Mutating an antibody Fv against a Microbacteriaceae endonuclease domain-containing protein

The target is an endonuclease domain-containing protein from Microbacteriaceae: MVRFRLRRLGIGVRCQVTIGGVGRVDFVIGDCLILEADGGTHDGDGRHRDRVRDATAMALGFVTLRFDTAQILHDWPLVEAAVLAALDRGLHLSV

The starting antibody Fv, numbered sequentially along each chain: VH: QVQLVQSGAEVKKPGASVKVSCKASGYGSFVYYINWVRQAPGQGLEWMGNIALSEDDTNYNEKFKNRVTMTRDTSTSTVYMELSSLRSEDTAVYYCARAYRASLAYWGQGTLVTVSS VL: DIVMTQSPDSLAVSLGERATINCKSSQSLYDSLYKKDFLTWYQQKPGQPPKLLIYWADIRFSGVPDRFSGSGSGTDFTLTISSLQAEDVAVYYCQNYDVDGSTFGGGTKVEIK

A model of the two together, with the target as the first chain:
């Protein structure tokens, strides 16, 4: 689980966060960094909905990192590198 | 620049409580766990527990769990450690420290708490 | 709870000579997910907070001189100062880090002989 792995490094994360105008997202790091774990296969409608959600969140001042569940389970170094890079750039901080 | 600034020294009587503050500032500090570590005069380092600034998560050393409470104020990026039922052996310097890659990279200046009759 | 045992308790080394500090943990500190040992070394000088030297057993923190190195794995770890300088006089601590519980070693005081 994402929260467990990030906590091992000393990084806090909120789970299952409801954001007005966006809906419930899997994880929020800091003020505005969203991390989404997409379960398995999405059909074309599911991928469209994700793109709409990500664009809506961006308009509201959030940044979304979206990964397949397979990346989280089997390529955690990629996910970790992306999260750490986002934190280094301050993408989790509201203006 | 990451900076942790703690509240000033305290003198307390046995049985009282003390509340030490730690204000975390600097890039990215907001998301990291803040740890509390104490050091009695001439002694080693003792981990007391931690708290996340970004979420409501606290973890306490079993030794202190019945006497320690850690809280946060996210609007000021400040955490607090309160130790109750003070004894003379609680005389120590209390440090806050920010996590970094499973280590404590950034430390506050320390807060001396003296417990004397 | 994990017990962290440091040796020696104190160490006197001539300037320019090698200093070696050992740390043993009661359990393996190896994390199979990160493929790292969660062992940290700190330096503390009188009147100062500790300073991070080495994390994940063998990685120097930013700004730490090259003369400091960490080695070991599992339960047995070593901090080495390859050529002791006057400013290296301090107490050195090892630590296992875990967000749910951390333990420090008892410390090793390093002095100039």
């Amino acid at each position: 689980m994402v929260r467990f792995r990030l906590r091992r490094l000393g990084i806090g994360v909120r789970c299952q966060v409801t954001i007005g105008g966006v809906g419930r997202v899997d994880f929020v790091i800091g003020d505005c960094l969203i991390l989404e774990a997409d379960g398995g296969t999405h059909d074309g409608d599911g991928r469209h909905r994700d793109r709409v959600r990500d664009a809506t969140a961006m308009a509201l001042g959030f940044v979304t990192l979206r990964f397949d569940t397979a990346q989280i389970l089997h390529d955690w170094p990629l996910v970790e590198a992306a999260v750490l890079a986002a934190l280094d750039r301050g993408l989790h901080l509201s203006v | 620049q990451v900076q942790l600034v703690q509240s000033g020294a305290e003198v307390k009587k046995p049985g009282a409580s003390v509340k030490v503050s730690c204000k975390a500032s600097g890039y990215g500090s907001f998301v990291y766990y803040i740890n509390w570590v104490r050091q009695a005069p001439g002694q080693g380092l003792e981990w007391m527990g931690n708290i996340a600034l970004s979420e409501d998560d606290t973890n306490y050393n079993e030794k202190f769990k019945n006497r320690v409470t850690m809280t946060r104020d996210t609007s000021t990026s400040t955490v607090y450690m309160e130790l109750s039922s003070l004894r003379s052996e609680d005389t120590a310097v209390y440090y806050c420290a920010r996590a970094y890659r499973a280590s404590l990279a950034y430390w506050g200046q320390g807060t001396l708490v003296t417990v004397s009759s | 709870d994990i017990v962290m045992t440091q040796s020696p308790d104190s160490l006197a080394v001539s300037l320019g000579e090698r200093a070696t500090i050992n740390c043993k943990s009661s359990q393996s500190l190896y994390d199979s997910l990160y493929k790292k040992d969660f062992l940290t070394w700190y330096q503390q000088k009188p009147g100062q907070p500790p300073k991070l030297l080495i994390y994940w057993a063998d990685i120097r923190f930013s700004g730490v001189p090259d003369r400091f190195s960490g080695s070991g794995s599992g339960t047995d770890f070593t901090l080495t100062i390859s050529s002791l300088q006057a400013e290296d006089v301090a107490v050195y601590y090892c630590q296992n880090y875990d967000v749910d519980g951390s333990t420090f070693g008892g410390g090793t005081k390093v002095e100039i002989k």

All structures and outcomes here are computed rather than measured, with each effect reflecting how a model rates the interface it predicts.

The first trial makes two mutations, Y to G at position H:27 and Y to N at position H:33 (H: and L: mark the heavy and light chains; target residues have no prefix). H:Y27 lies against D88, R89 and G90 and hydrogen-bonds to their backbone. H:Y33 touches R7, G10 and I11, hydrogen-bonding to R7 and, backbone to backbone, to G10. The pair is predicted to be harmful, so the starting design remains the reference, the best so far. The model cannot place the variant reliably, and either lost ring could be responsible.

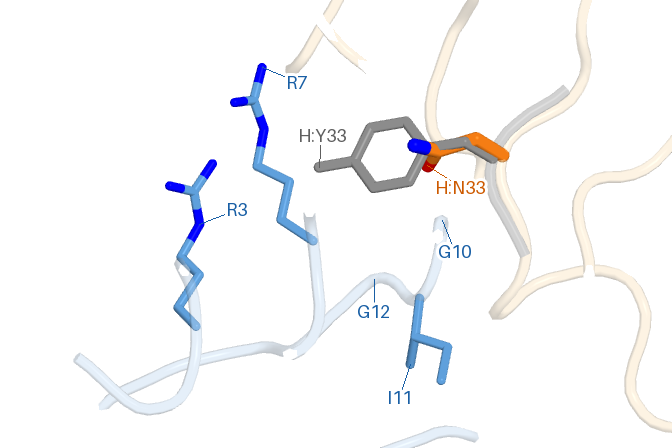
Y to N at position H:33 near R7, G10 and I11, with the old side chain gray, the new one orange and target residues blue. Dashes in these pictures mark polar contacts in a single prediction; only those that persist from model to model count as bonds in the text.

Trial 2 changes only the tyrosine that meets R7, G10 and I11, with Y to L at position H:33. This is expected to reduce affinity. Again no dependable pose emerges. Leucine is hydrophobic but has neither a flat ring nor a hydroxyl, suggesting that this site needs more than a greasy side chain.

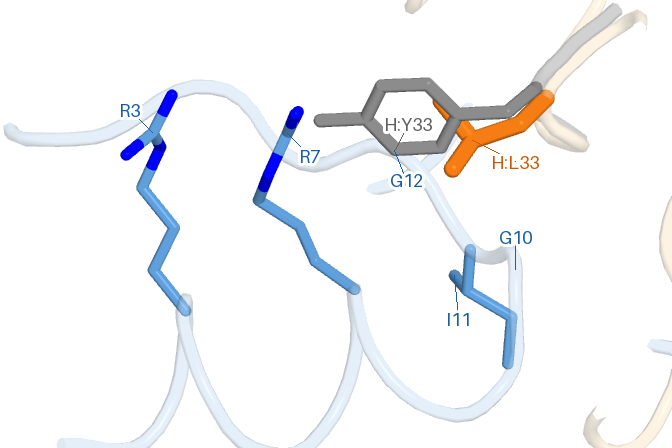
Y to L at position H:33, beside R7, G10 and I11.

Trial 3 makes Y to F at position H:27, removing the hydroxyl from the ring beside D88, R89 and G90. The mutation is predicted to be harmless, but a tie leaves the reference unchanged. Phenylalanine keeps the packing and loses the hydrogen bonds, which therefore seem to contribute little.

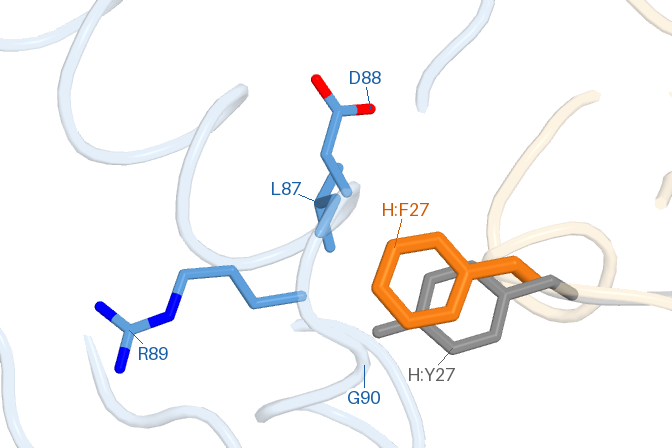
Y to F at position H:27, beside D88, R89 and G90.

Trial 4 makes F to L at position L:38, where the ring rests against R8. By the model, binding is about as likely as before. Leucine only grazes R8, while H:R101 gains a salt bridge to E80 and H:A102 loses its backbone hydrogen bond to L9. These shifts may cancel, or the ring may matter little.

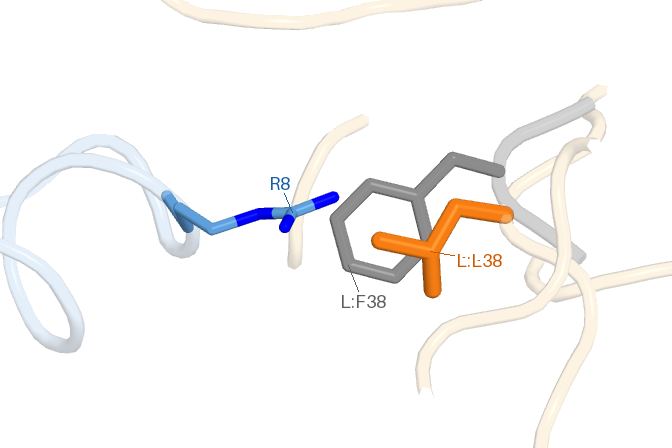
F to L at position L:38, next to R8.

Trial 5 combines F to S at position H:30 with Y to L at position L:34. H:F30 touches G30 and D31; L:Y34 contacts L9, W76 and E80 and hydrogen-bonds to W76 and the R5 backbone. Predicted affinity hardly moves. Serine finds no lasting contact and leucine keeps only packing against W76, so neither ring appears essential.

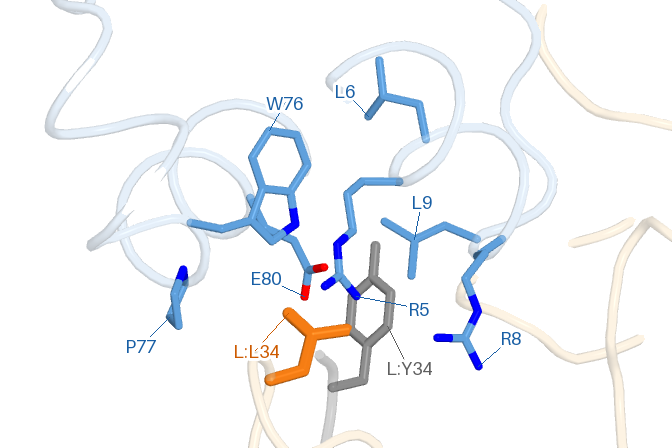
Y to L at position L:34, among R5, L9, W76 and E80.

Trial 6 pairs Y to G at position H:100 with Y to D at position L:34. The first tyrosine merely brushes L9, while the second reaches R5, L9, W76 and E80. Together the mutations are expected to enhance affinity, and both enter the reference. H:G100 still only brushes L9, and H:A102 loses its backbone bond there. L:D34 forms a salt bridge with R5 and a hydrogen bond with W76, although it sits near the negative E80. The new charge pair may supply what leucine could not, but its effect cannot be separated from the glycine's.

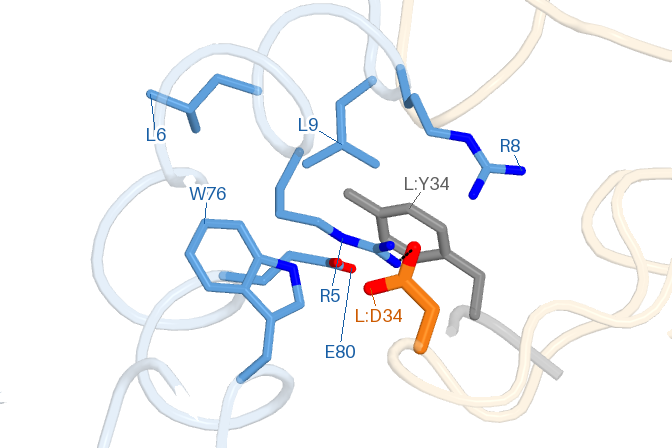
Y to D at position L:34, among R5, W76 and E80.

Trial 7 shortens an acid, with E to D at position H:55. The glutamate forms a salt bridge with R3, touches G12 and hydrogen-bonds to the V13 backbone. The change is predicted to be harmless and is not kept. Aspartate holds on to V13 but loses R3, probably for lack of reach. New packing of H:Y33 on G12 and L:L33 on F4 may compensate.

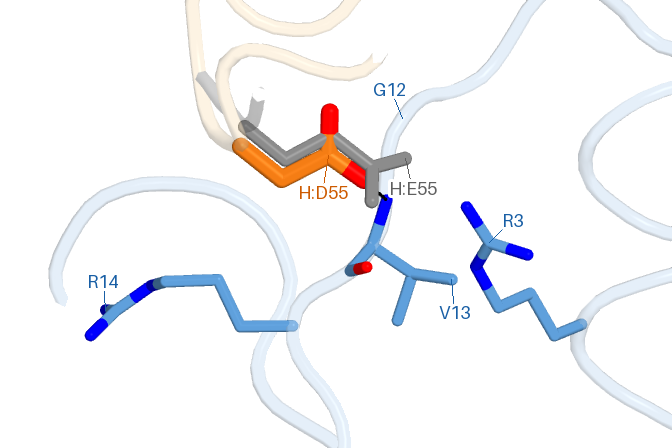
E to D at position H:55, near R3, G12 and V13.

Trial 8 makes Y to S at position H:27. In the current reference this tyrosine touches R89, G90 and L93, hydrogen-bonding to the backbone of the first two. The model finds the variant about equally likely to bind. Serine makes no consistent contact, while H:E55 settles against V13 and H:R101 against L9. The ring seems dispensable in this background.

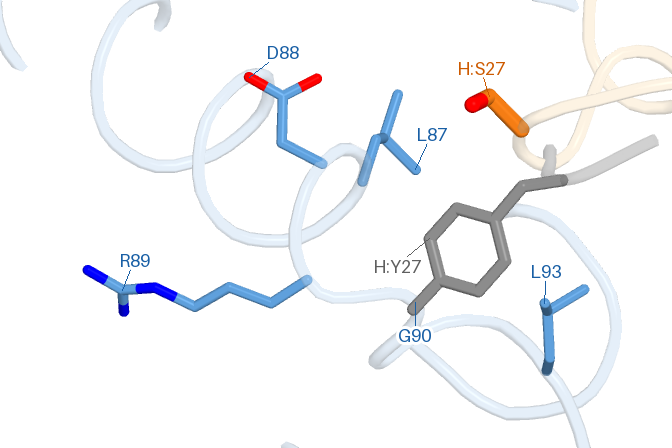
Y to S at position H:27, near R89, G90 and L93.

Trial 9 makes L to E at position L:33, replacing a leucine that lies against M1 and R5. This is expected to enhance affinity greatly, and the variant becomes the reference. Glutamate keeps the packing on R5 and adds a salt bridge to it, plausibly because it offers both a short hydrocarbon stem and an opposite charge. H:G100, H:R101 and H:A102 also gain backbone hydrogen bonds to L9, so some benefit may come from better seating of their loop, CDR-H3.

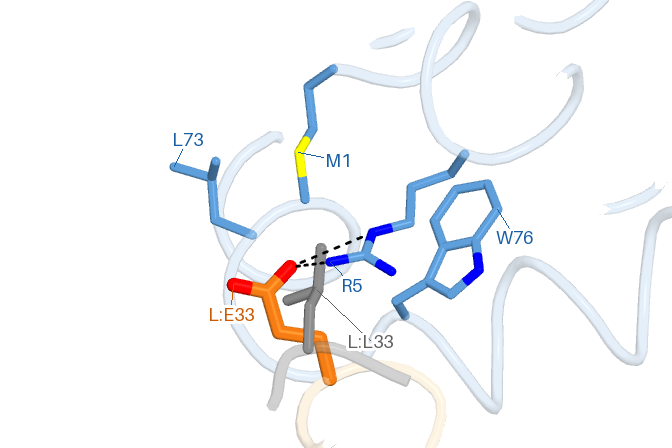
L to E at position L:33, near M1, R5 and W76.

Trial 10 makes Y to F at position H:27 and F to W at position H:30. The tyrosine now only skims L93, and the phenylalanine touches G30. The pair is predicted to be harmless, and the reference stands. H:F27 packs against G90 and L93, H:W30 finds no stable partner, and H:D57 loses its salt bridge to R3. Swapping rings here appears to trade contacts without net benefit.

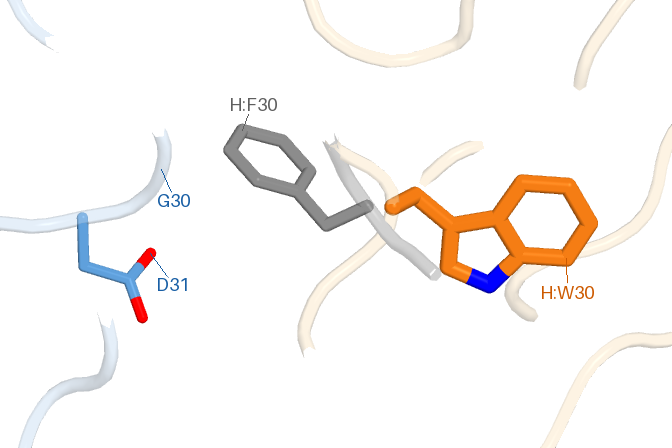
F to W at position H:30, near G30 and D31.

Trial 11 combines G to S at position H:28 with D to P at position L:98. The glycine lightly touches H92 and L93, and the aspartate forms a salt bridge with R8. By the model, this variant is far less likely to bind. Its pose is too uncertain for contacts to explain why. Losing the charge, stiffening the light-chain loop or replacing a glycine that permits unusual backbone angles could each contribute.

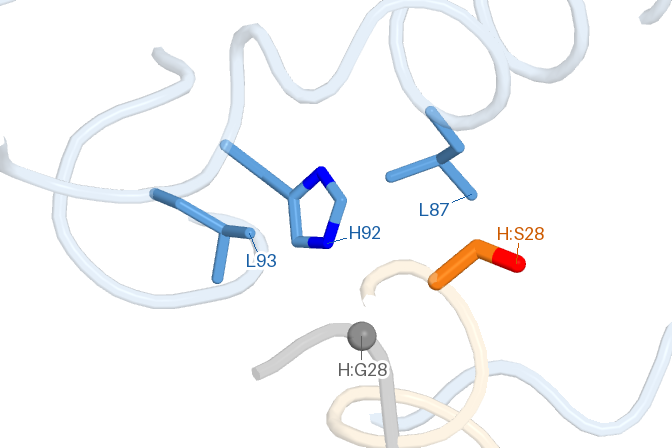
G to S at position H:28, near L87, H92 and L93.

Trial 12 makes D to N at both position H:57 and position L:98. The first aspartate pairs with R3 and R7, the second with R8. A large reduction in affinity is expected, and the model settles on no reliable arrangement. Asparagine is close to aspartate in size but neutral, which points to lost charge pairing, though not to which site matters more.

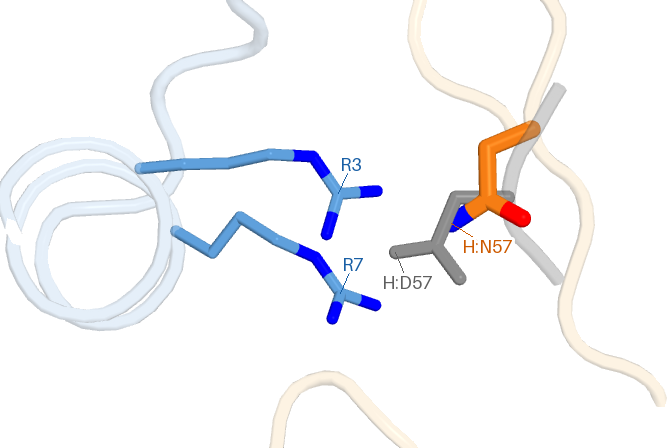
D to N at position H:57, beside R3 and R7.

Trial 13 makes R to W at position H:101 and K to R at position L:36. H:R101 bonds to the L9 backbone, rests on L84 and forms a salt bridge with D88; L:K36 pairs with E80. The combination is predicted to be very harmful. L:R36 keeps its salt bridge, but H:W101 retains only a glancing contact with L9. L:D31 and L:E33 also lose contacts with R5, and L:D34 its packing on W76. The tryptophan is the likelier cause, as it cannot replace arginine's charge, although it is not tested alone.

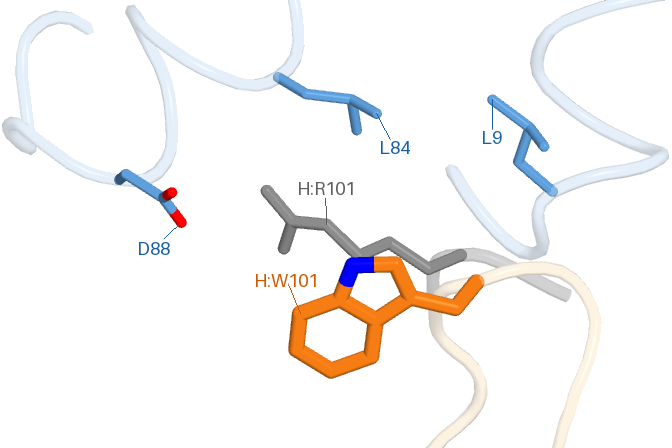
R to W at position H:101, near L9, L84 and D88.

Trial 14 joins Y to W at position H:27 with G to S at position H:28. Both original residues just reach L93, and the glycine also H92. The mutations are expected to reduce affinity sharply. No trustworthy pose is available to explain this. Serine at H:28 is shared with trial 11, and H:27 has tolerated phenylalanine and serine, so suspicion falls on losing the glycine. The bulky tryptophan could still be responsible.

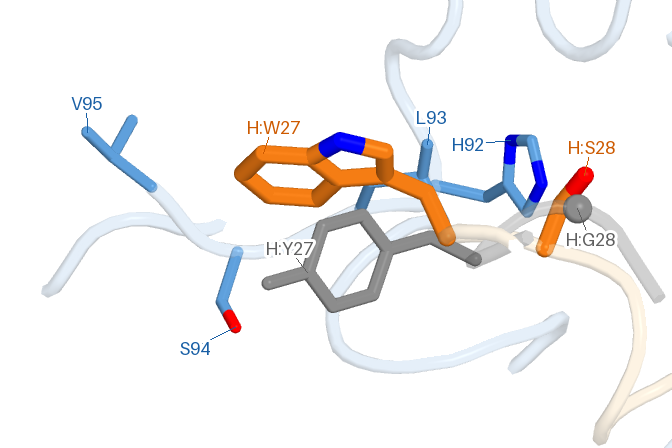
Y to W at position H:27 and G to S at position H:28, overlaid on the reference pose near H92, L93, S94 and V95.

Trial 15 makes A to G at position H:102 and V to P at position L:99. The alanine touches L9 and bonds to its backbone, while the valine leans on R7. The pair is predicted to be helpful and joins the reference. Glycine keeps the backbone bond without the packing, proline touches both R7 and R8, and H:V31 loses contact with I29. Proline may steady its loop against the arginines, or glycine may ease the fit around L9; the trial cannot distinguish these.

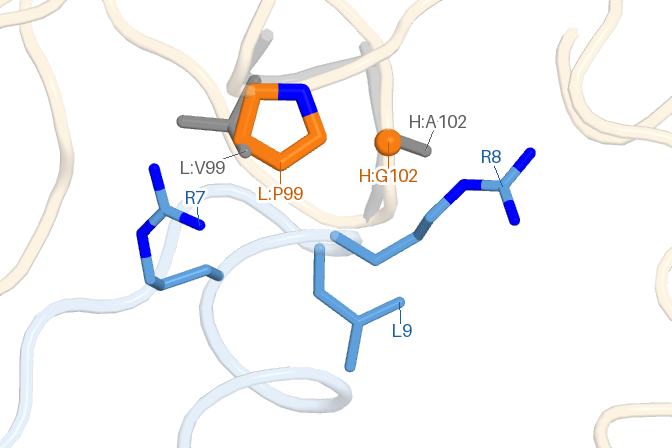
A to G at position H:102 and V to P at position L:99, near R7, R8 and L9.

The best design overall carries H:G100, H:G102, L:E33, L:D34 and L:P99: VH: QVQLVQSGAEVKKPGASVKVSCKASGYGSFVYYINWVRQAPGQGLEWMGNIALSEDDTNYNEKFKNRVTMTRDTSTSTVYMELSSLRSEDTAVYYCARAGRGSLAYWGQGTLVTVSS VL: DIVMTQSPDSLAVSLGERATINCKSSQSLYDSEDKKDFLTWYQQKPGQPPKLLIYWADIRFSGVPDRFSGSGSGTDFTLTISSLQAEDVAVYYCQNYDPDGSTFGGGTKVEIK

By the model, it is far more likely to bind than the starting design, although its interface is predicted with only moderate confidence.

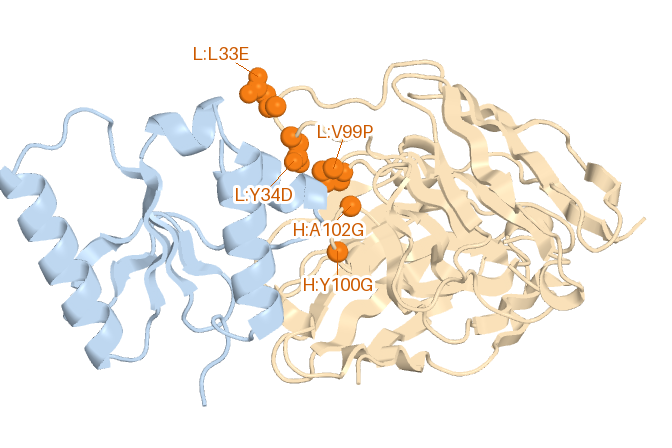
The final complex, with the target pale blue, the binder pale orange and side chains that differ from the start as orange spheres.

Against this target, the predictions favor acidic side chains facing R3, R5, R7 and R8. In the final model H:E55, H:D57, L:D31 and L:D100 supply the salt bridges, while L:E33 lies against R5 and L:D34 against W76. Glutamate at L:33 is the one gain isolated by a single mutation, although its salt bridge does not persist in that model. The predictions also favor tyrosine at H:33 against R7 and G10 to G12, a glycine-arginine-glycine stretch at H:100 to H:102 bonding to the L9 backbone, and positive residues at H:101 and L:36 facing D88 and E80. The two glycines, L:D34 and L:P99 are supported only as members of pairs.

Positions H:27, H:30 and L:38 accept some smaller side chains with little predicted effect. The predictions argue against replacing H:Y33 or neutralizing H:D57 and L:D98 together and, less certainly, against giving up H:G28 or H:R101.